# An antibody Fv against a Bacteroidales thioredoxin

This site on a Bacteroidales thioredoxin poses a mixed chemical problem. Acidic side chains, which are costly to strip of water, lie beside methionines and loops rich in glycine and alanine. One antibody surface has to accommodate them all.

Target: MAKVITDSSFTSELNENKVMVVEIGAPGCGPCKALSKTLEEIEPSFAEKVAFFNGDMGSGDVDDLCMEYRVMSAPTLLFFKDGELSEKMTGAVKKEQIEQKLNSLIG

Starting Fv: VH: EVQLVESGGGLVKPGGSLKLSCAASGFTFSDYRMSWVRQTPEKRLEWVAMITKYRGLTYYPDSVKGRFTISRDNAKNTLYLQMSSLRSEDTAMYYCARGSKKRPNDYWGQGTLVTVSA VL: DIQMTQSPASQSASLGESVTITCLASQTVYTLLAWYQQKPGKSPQLLIYAADELDDGVPSRFSGSGSGTKFSFKISSLQAEDFVSYYCQQTLIFPYTFGGGTKLEIK

Structure prediction before any mutation:
Amino acid sequence: MAKVITDSSFTSELNENKVMVVEIGAPGCGPCKALSKTLEEIEPSFAEKVAFFNGDMGSGDVDDLCMEYRVMSAPTLLFFKDGELSEKMTGAVKKEQIEQKLNSLIG
Amino acid sequence: EVQLVESGGGLVKPGGSLKLSCAASGFTFSDYRMSWVRQTPEKRLEWVAMITKYRGLTYYPDSVKGRFTISRDNAKNTLYLQMSSLRSEDTAMYYCARGSKKRPNDYWGQGTLVTVSA
Amino acid sequence: DIQMTQSPASQSASLGESVTITCLASQTVYTLLAWYQQKPGKSPQLLIYAADELDDGVPSRFSGSGSGTKFSFKISSLQAEDFVSYYCQQTLIFPYTFGGGTKLEIK
Repeated sequence: MAKVITDSSFTSELNENKVMVVEIGAPGCGPCKALSKTLEEIEPSFAEKVAFFNGDMGSGDVDDLCMEYRVMSAPTLLFFKDGELSEKMTGAVKKEQIEQKLNSLIG
Repeated sequence: EVQLVESGGGLVKPGGSLKLSCAASGFTFSDYRMSWVRQTPEKRLEWVAMITKYRGLTYYPDSVKGRFTISRDNAKNTLYLQMSSLRSEDTAMYYCARGSKKRPNDYWGQGTLVTVSA
Repeated sequence: DIQMTQSPASQSASLGESVTITCLASQTVYTLLAWYQQKPGKSPQLLIYAADELDDGVPSRFSGSGSGTKFSFKISSLQAEDFVSYYCQQTLIFPYTFGGGTKLEIK
């Protein structure tokens, strides 16, 4: 299970993790549930080098995050390396796309 | 008890400026997103400014962008709206509102009236 | 911006009747929709958040439903104090736009 991220924890997690992925979802979002399952399948293979987080546009405290990175829909994946945004993916994202991006960031 | 008290409204000519204040009490002000929402004479509700709690990011609709500036002073538990280049269509009751994780505007002040008229 | 179309603009009803107010969003807002009550001379008060969750202290005669683009707000067994104005608001992305309002009047 990915850890929850909020605006209060974002800066410290960004500083502590060389590579991290943030999924931003919304309540009642079917595609968000599907993407979360995909990320749960991927996480064990990358857990030593990649931190996985989720945030929620409805009940989560992610206003700063969403405004800064222009998150306008759910689901959205944000990929960070060395404290900088490397990629933003929206909508139905395939497992292979995520794995390819993660491999490029760790390697 | 949560309280939000707006002040600074009044009559101003087109092109003029006003600064609104909102004094907050009864809650930890720095833990909340804050917004200004206005209600026109036609009773339409319009969001006009928002400031986030941790990084102080600000957001404005195009109708006021460049003319209005929201700010907060967490030490004084006060929210501000600096309005400039005022137009007649800015005439409205201006409400201070706080937002929480689940409830985007769960408490509103009583409002302060701004009238822009020649 | 997400446009919110609220109908009807006004509605007449008698004590004890039920009424339904509708909001349509120009794109999906998932379940991120709020309903407000506004009494004359007062600021809006939150009644419902997340489409169907009653705020604390709100009487059970108020209810909300819907997801995606179509949302309904219902008052069962109308009381005298209910003949005021009501607004919806999408709460997915900035600006958090409001519906045009519904004034409920006693017959």

All structures and binding outcomes here are predictions, and none has been measured. Numbering is sequential along each chain. Antibody residues are marked VH or VL, and unmarked residues belong to thioredoxin.

1. VL L92F replaces a CDR-L3 leucine resting on Met57. The variant is predicted to bind better and becomes the best design so far. The phenylalanine keeps Met57 and adds Ser73, suggesting that a broad ring spans these two loops more fully.

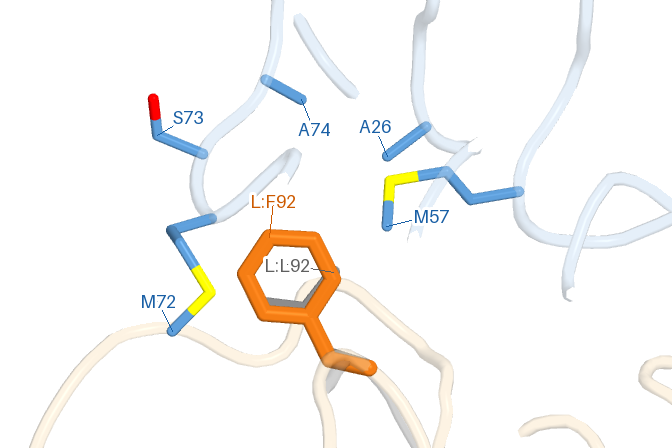
VL L92F, with the old side chain gray, the new one orange, and target residues Ala26, Met57, Met72, Ser73 and Ala74 blue. Each close-up shows one of several predicted models, with close polar atoms joined by dashes; the text counts only contacts that most of the models share.

2. VL T31W enlarges a CDR-L1 residue that only grazes Pro27. It is predicted to weaken binding greatly and is dropped. Tryptophan lies against Pro27 and Gly28, so the contacts, which increase, do not explain the loss.

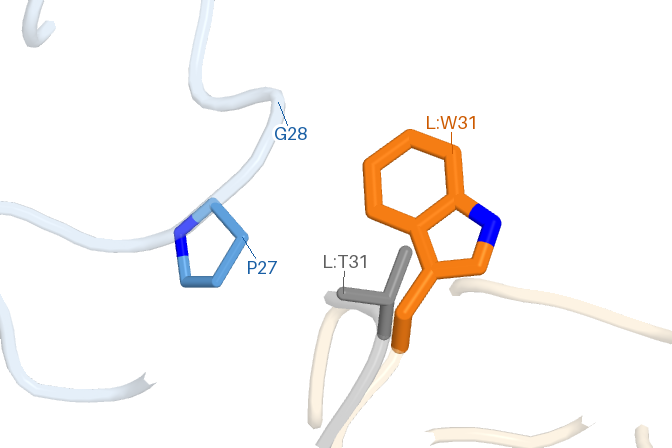
VL T31W beside Pro27 and Gly28.

3. VH T52Y + VH K101T + VL L32V changes a threonine hydrogen-bonded to Asp64, a lysine against Met57, and a leucine against Pro27 and Met57. By the model, this variant is far less likely to bind, and it is discarded. No reliable complex emerges. Crowding by the tyrosine is plausible, but the mutations cannot be separated.

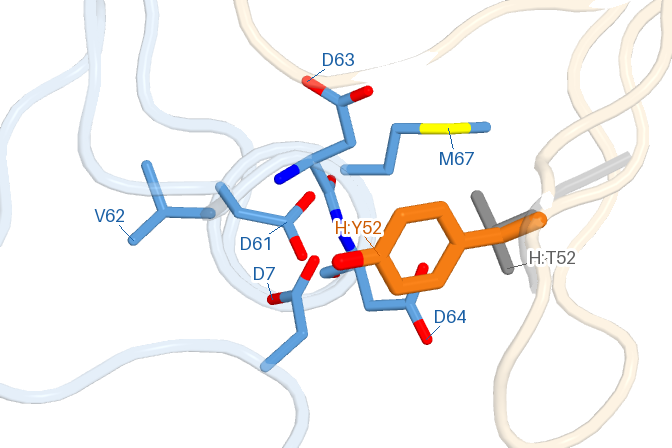
VH T52Y, laid onto the earlier pose, near Asp61, Asp63, Asp64 and Met67.

4. VL Y30I removes a CDR-L1 tyrosine that covers Ala26, Cys29 and Ala74 and hydrogen-bonds to the Ala74 backbone. The variant is predicted to bind much worse, so tyrosine stays. Isoleucine touches Gly28 and Cys29 but loses Ala26 and Ala74, probably because it lacks both the reach and the hydroxyl.

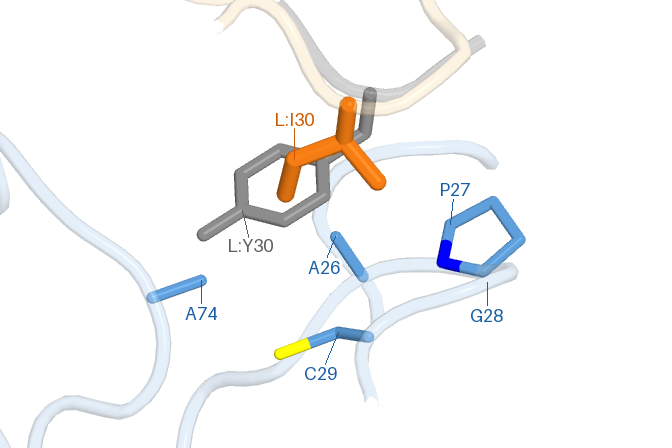
VL Y30I with Ala26, Gly28, Cys29 and Ala74.

5. VH L57M + VL Y30K + VL F94E alters a leucine on Glu68, the same tyrosine, and a phenylalanine on Met67. The set is predicted to weaken binding and is not kept. The pose shifts: VH Met57 still meets Glu68, but VL Lys30 only brushes Met72, and VL Glu94 scarcely reaches Met67. Charged groups seem poor substitutes for rings on these nonpolar patches.

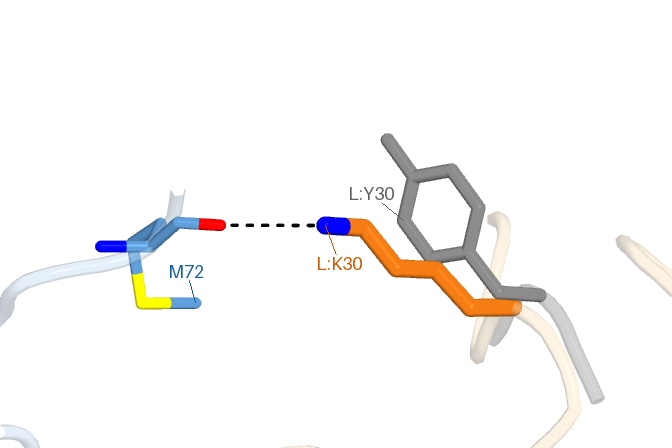
VL Y30K near Met72, with the old binder laid onto the new pose.

6. VH L57F changes only the CDR-H2 leucine on Glu68. Predicted to bind better, this variant becomes the best design so far. The ring stays on Glu68, and VH Arg55 now presses against that residue too, though it loses a hydrogen bond to Thr11. Closer packing around the glutamate may account for the gain.

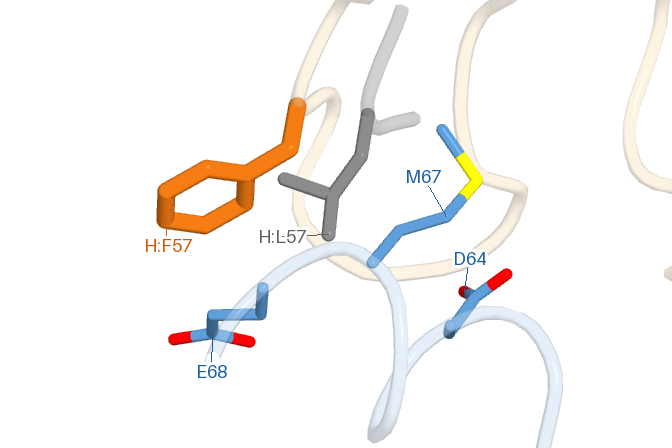
VH L57F beside Asp64, Met67 and Glu68.

7. VH K101D reverses the charge of a CDR-H3 lysine now lying against Asp61. The model makes binding less likely, and lysine is retained. Aspartate merely skims Ser59, Gly60 and Asp61, as might be expected of a short anion facing an acidic loop.

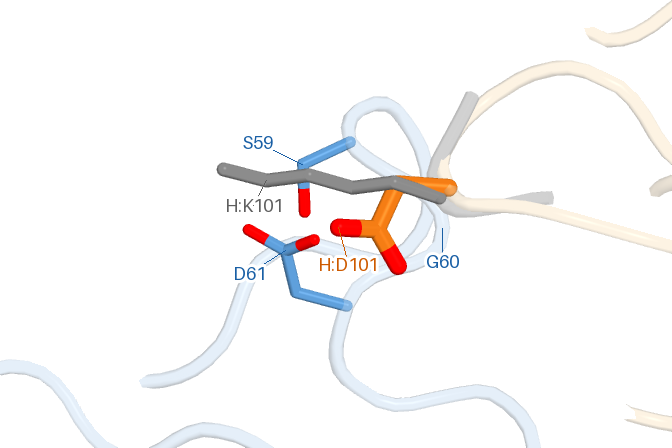
VH K101D with Ser59, Gly60 and Asp61.

8. VH K101E + VL Y30F + VL F92L changes the lysine on Asp61, the tyrosine bonded to Ala74, and the ring spanning Met57, Ser73 and Ala74. The combination is predicted to bind worse and is set aside. Glutamate touches Ser59 but brings its negative charge near Asp61, VL Phe30 packs without the hydrogen bond, and VL Leu92 reaches only Met57. Each could contribute.

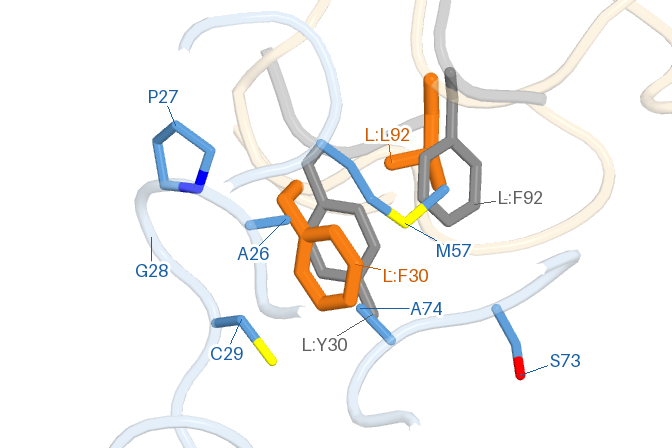
VL Y30F + VL F92L among Ala26, Cys29, Met57, Ser73 and Ala74.

9. VH K53S shortens a CDR-H2 lysine that forms salt bridges with Asp7, Asp61 and Asp64. Binding is predicted to weaken, so the lysine remains. Serine makes only glancing contact with Asp64. This cluster of carboxylates appears to favor a long, positively charged partner.

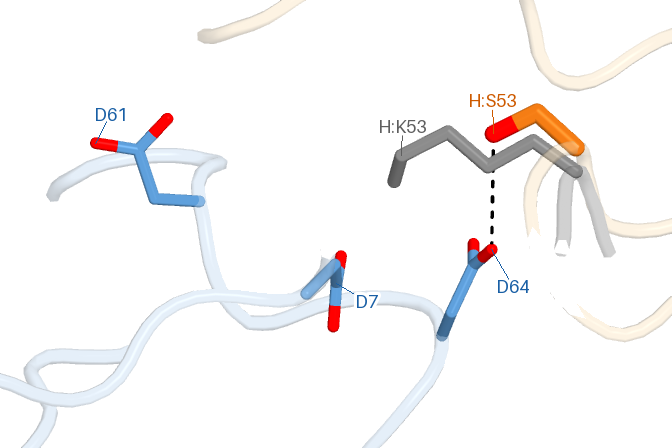
VH K53S with Asp7, Asp61 and Asp64.

10. VL F92S removes the ring from Met57, Ser73 and Ala74. This variant is less likely to bind, by the model, and is dropped. Serine hardly reaches even Met57, presumably leaving uncovered the surface that phenylalanine buries.

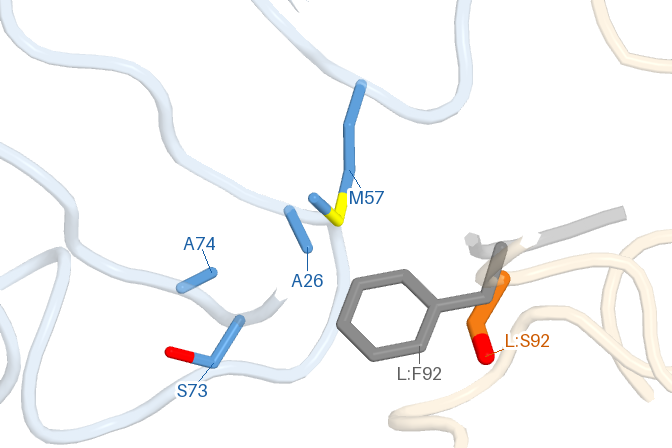
VL F92S near Ala26, Met57, Ser73 and Ala74.

11. VL F92D puts a carboxylate in place of that same ring on Met57, Ser73 and Ala74. The variant is predicted to bind far worse, and phenylalanine stays. The model finds no dependable placement for the antibody. A likely reason is that the cost of burying a charge adds to the loss of packing.

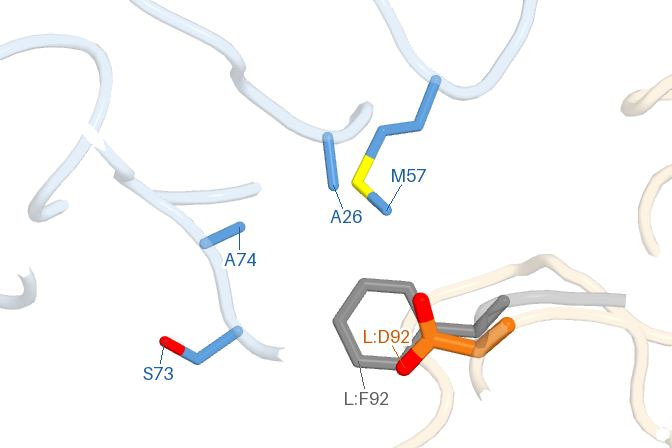
VL F92D, laid onto the earlier pose, with Ala26, Met57, Ser73 and Ala74.

12. VH Y54N + VH R55N + VL L32V trims a tyrosine on Asp7 and Ser8, an arginine paired with Glu68, and the leucine on Pro27 and Met57. These mutations are predicted to weaken binding sharply, and none is kept. VH Asn54 retains only Asp7, VH Asn55 grazes Asp64, and VL Val32 meets Pro27 and Gly58. Lost salt bridges probably matter: the one to Glu68 goes, as do those from VH Lys53 to Asp7 and Asp64.

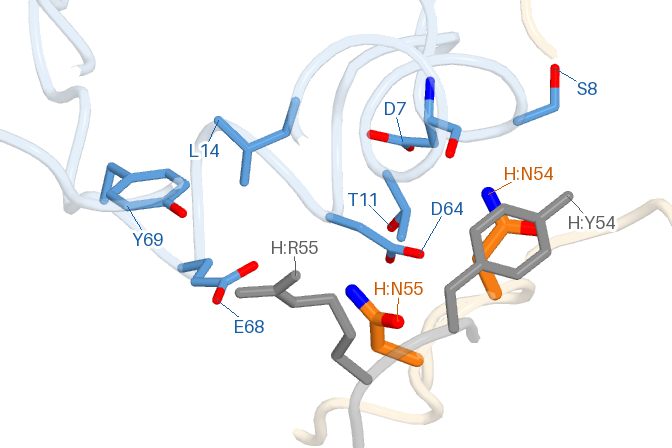
VH Y54N + VH R55N near Asp7, Ser8, Asp64 and Glu68.

13. VH F57L + VL T31L + VL T91G reverts the ring on Glu68 and replaces two threonines, the first grazing Pro27 and the second lacking any consistent target contact. The variant is predicted to bind better, and all three mutations enter the best design so far. VH Leu57 settles on Asp64 and Met67, while VL Gly91 still has no regular partner. VL Leu31 lies against Pro27 and Gly28, and its backbone hydrogen-bonds to that of Pro27. Leucine may allow a fit that the bulkier tryptophan does not, although no variant isolates its effect.

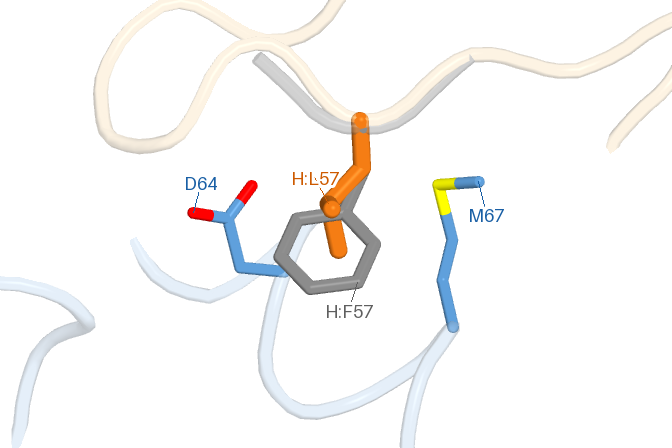
VH F57L with Asp64 and Met67, the old binder laid onto the new pose.

14. VH Y54T + VH L57I + VL L32I puts β-branched residues in place of the tyrosine on Asp7 and Ser8, the leucine on Asp64 and Met67, and the leucine on Pro27 and Gly58. By the model, binding becomes far less likely, and the set is discarded. VH Thr54 hydrogen-bonds to Asp64, VH Ile57 moves to Glu68, and VL Ile32 adds Met57. Uncovering Asp7 and Ser8 may be costly, but with contacts both gained and lost elsewhere, the cause is unclear.

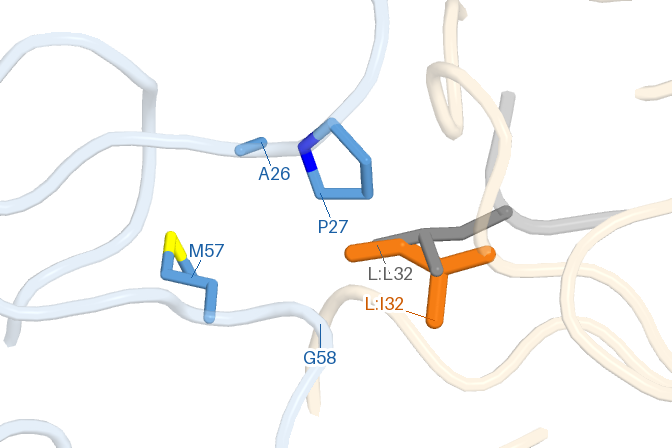
VL L32I among Ala26, Pro27, Met57 and Gly58.

15. VH Y54E + VH Y59F + VL Y30F replaces the tyrosines on Asp7 and Ser8, on Met67, and on Gly28, Cys29 and Ala74, respectively. The result is predicted to bind much worse, so all three stay. Packing largely persists, but VH Glu54 sets one acid against another at Asp7, and VL Phe30 lacks the hydrogen bond to Ala74. Either could contribute to the decline.

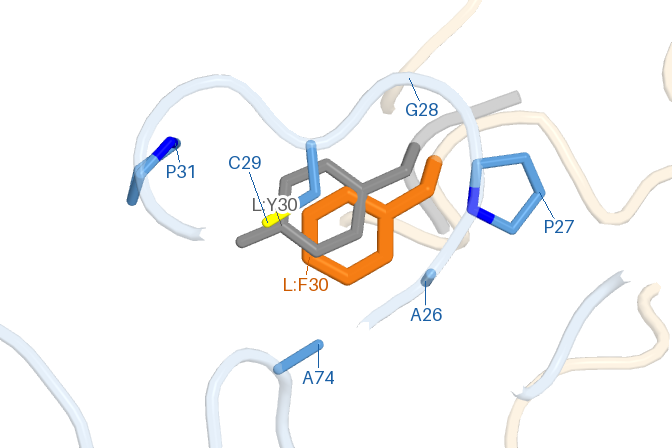
VL Y30F with Ala26, Gly28, Cys29 and Ala74.

16. VL F94A cuts back a CDR-L3 ring lying on Asp63 and Met67. This mutation is predicted to weaken binding greatly and is not adopted. Alanine holds no lasting contact, and VH Tyr59 also leaves Met67, suggesting that the two rings enclose the methionine together.

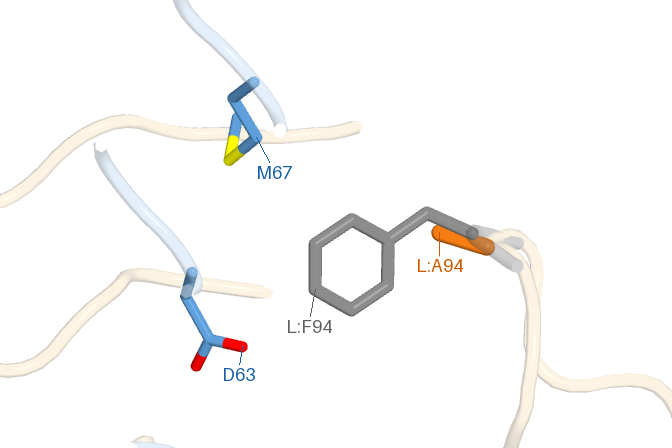
VL F94A beside Asp63 and Met67.

The best design overall is variant 13, which differs from the start by VL T31L + VL T91G + VL L92F. It is predicted to bind far better than the starting Fv, and its interface is modelled with confidence.

Final Fv: VH: EVQLVESGGGLVKPGGSLKLSCAASGFTFSDYRMSWVRQTPEKRLEWVAMITKYRGLTYYPDSVKGRFTISRDNAKNTLYLQMSSLRSEDTAMYYCARGSKKRPNDYWGQGTLVTVSA VL: DIQMTQSPASQSASLGESVTITCLASQTVYLLLAWYQQKPGKSPQLLIYAADELDDGVPSRFSGSGSGTKFSFKISSLQAEDFVSYYCQQGFIFPYTFGGGTKLEIK

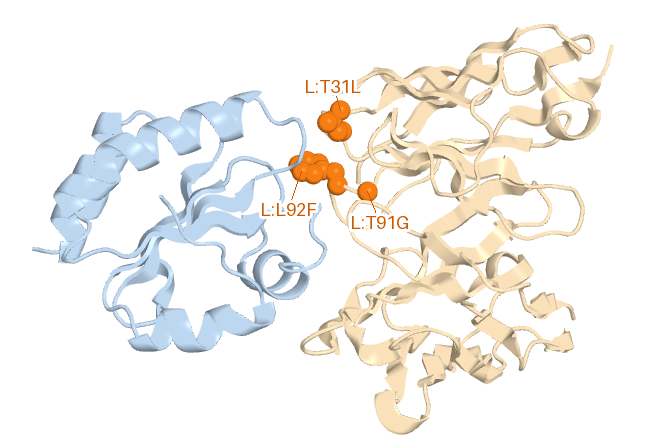
The final complex, with thioredoxin pale blue, the Fv pale orange, and side chains that differ from the start as orange spheres.

The predictions favor a binder that meets the acidic patch with positive and polar groups: VH Arg33 at Asp63, VH Lys53 at Asp61, VH Arg55 at Glu68, and VH Thr52 hydrogen-bonded to Asp64. Of these, only VH Lys53 is tested alone. On the less polar surfaces they favor rings, with VL Tyr30 bonded to the Ala74 backbone, VL Phe92 across Met57 and Ser73, and VL Phe94 on Met67. Support for VL Leu31 on Pro27 and VH Tyr54 on Asp7 and Ser8 comes only from combined mutations. The predictions argue against acids at VH 101 and perhaps VH 54, tryptophan at VL 31, and small or charged replacements for the three VL rings.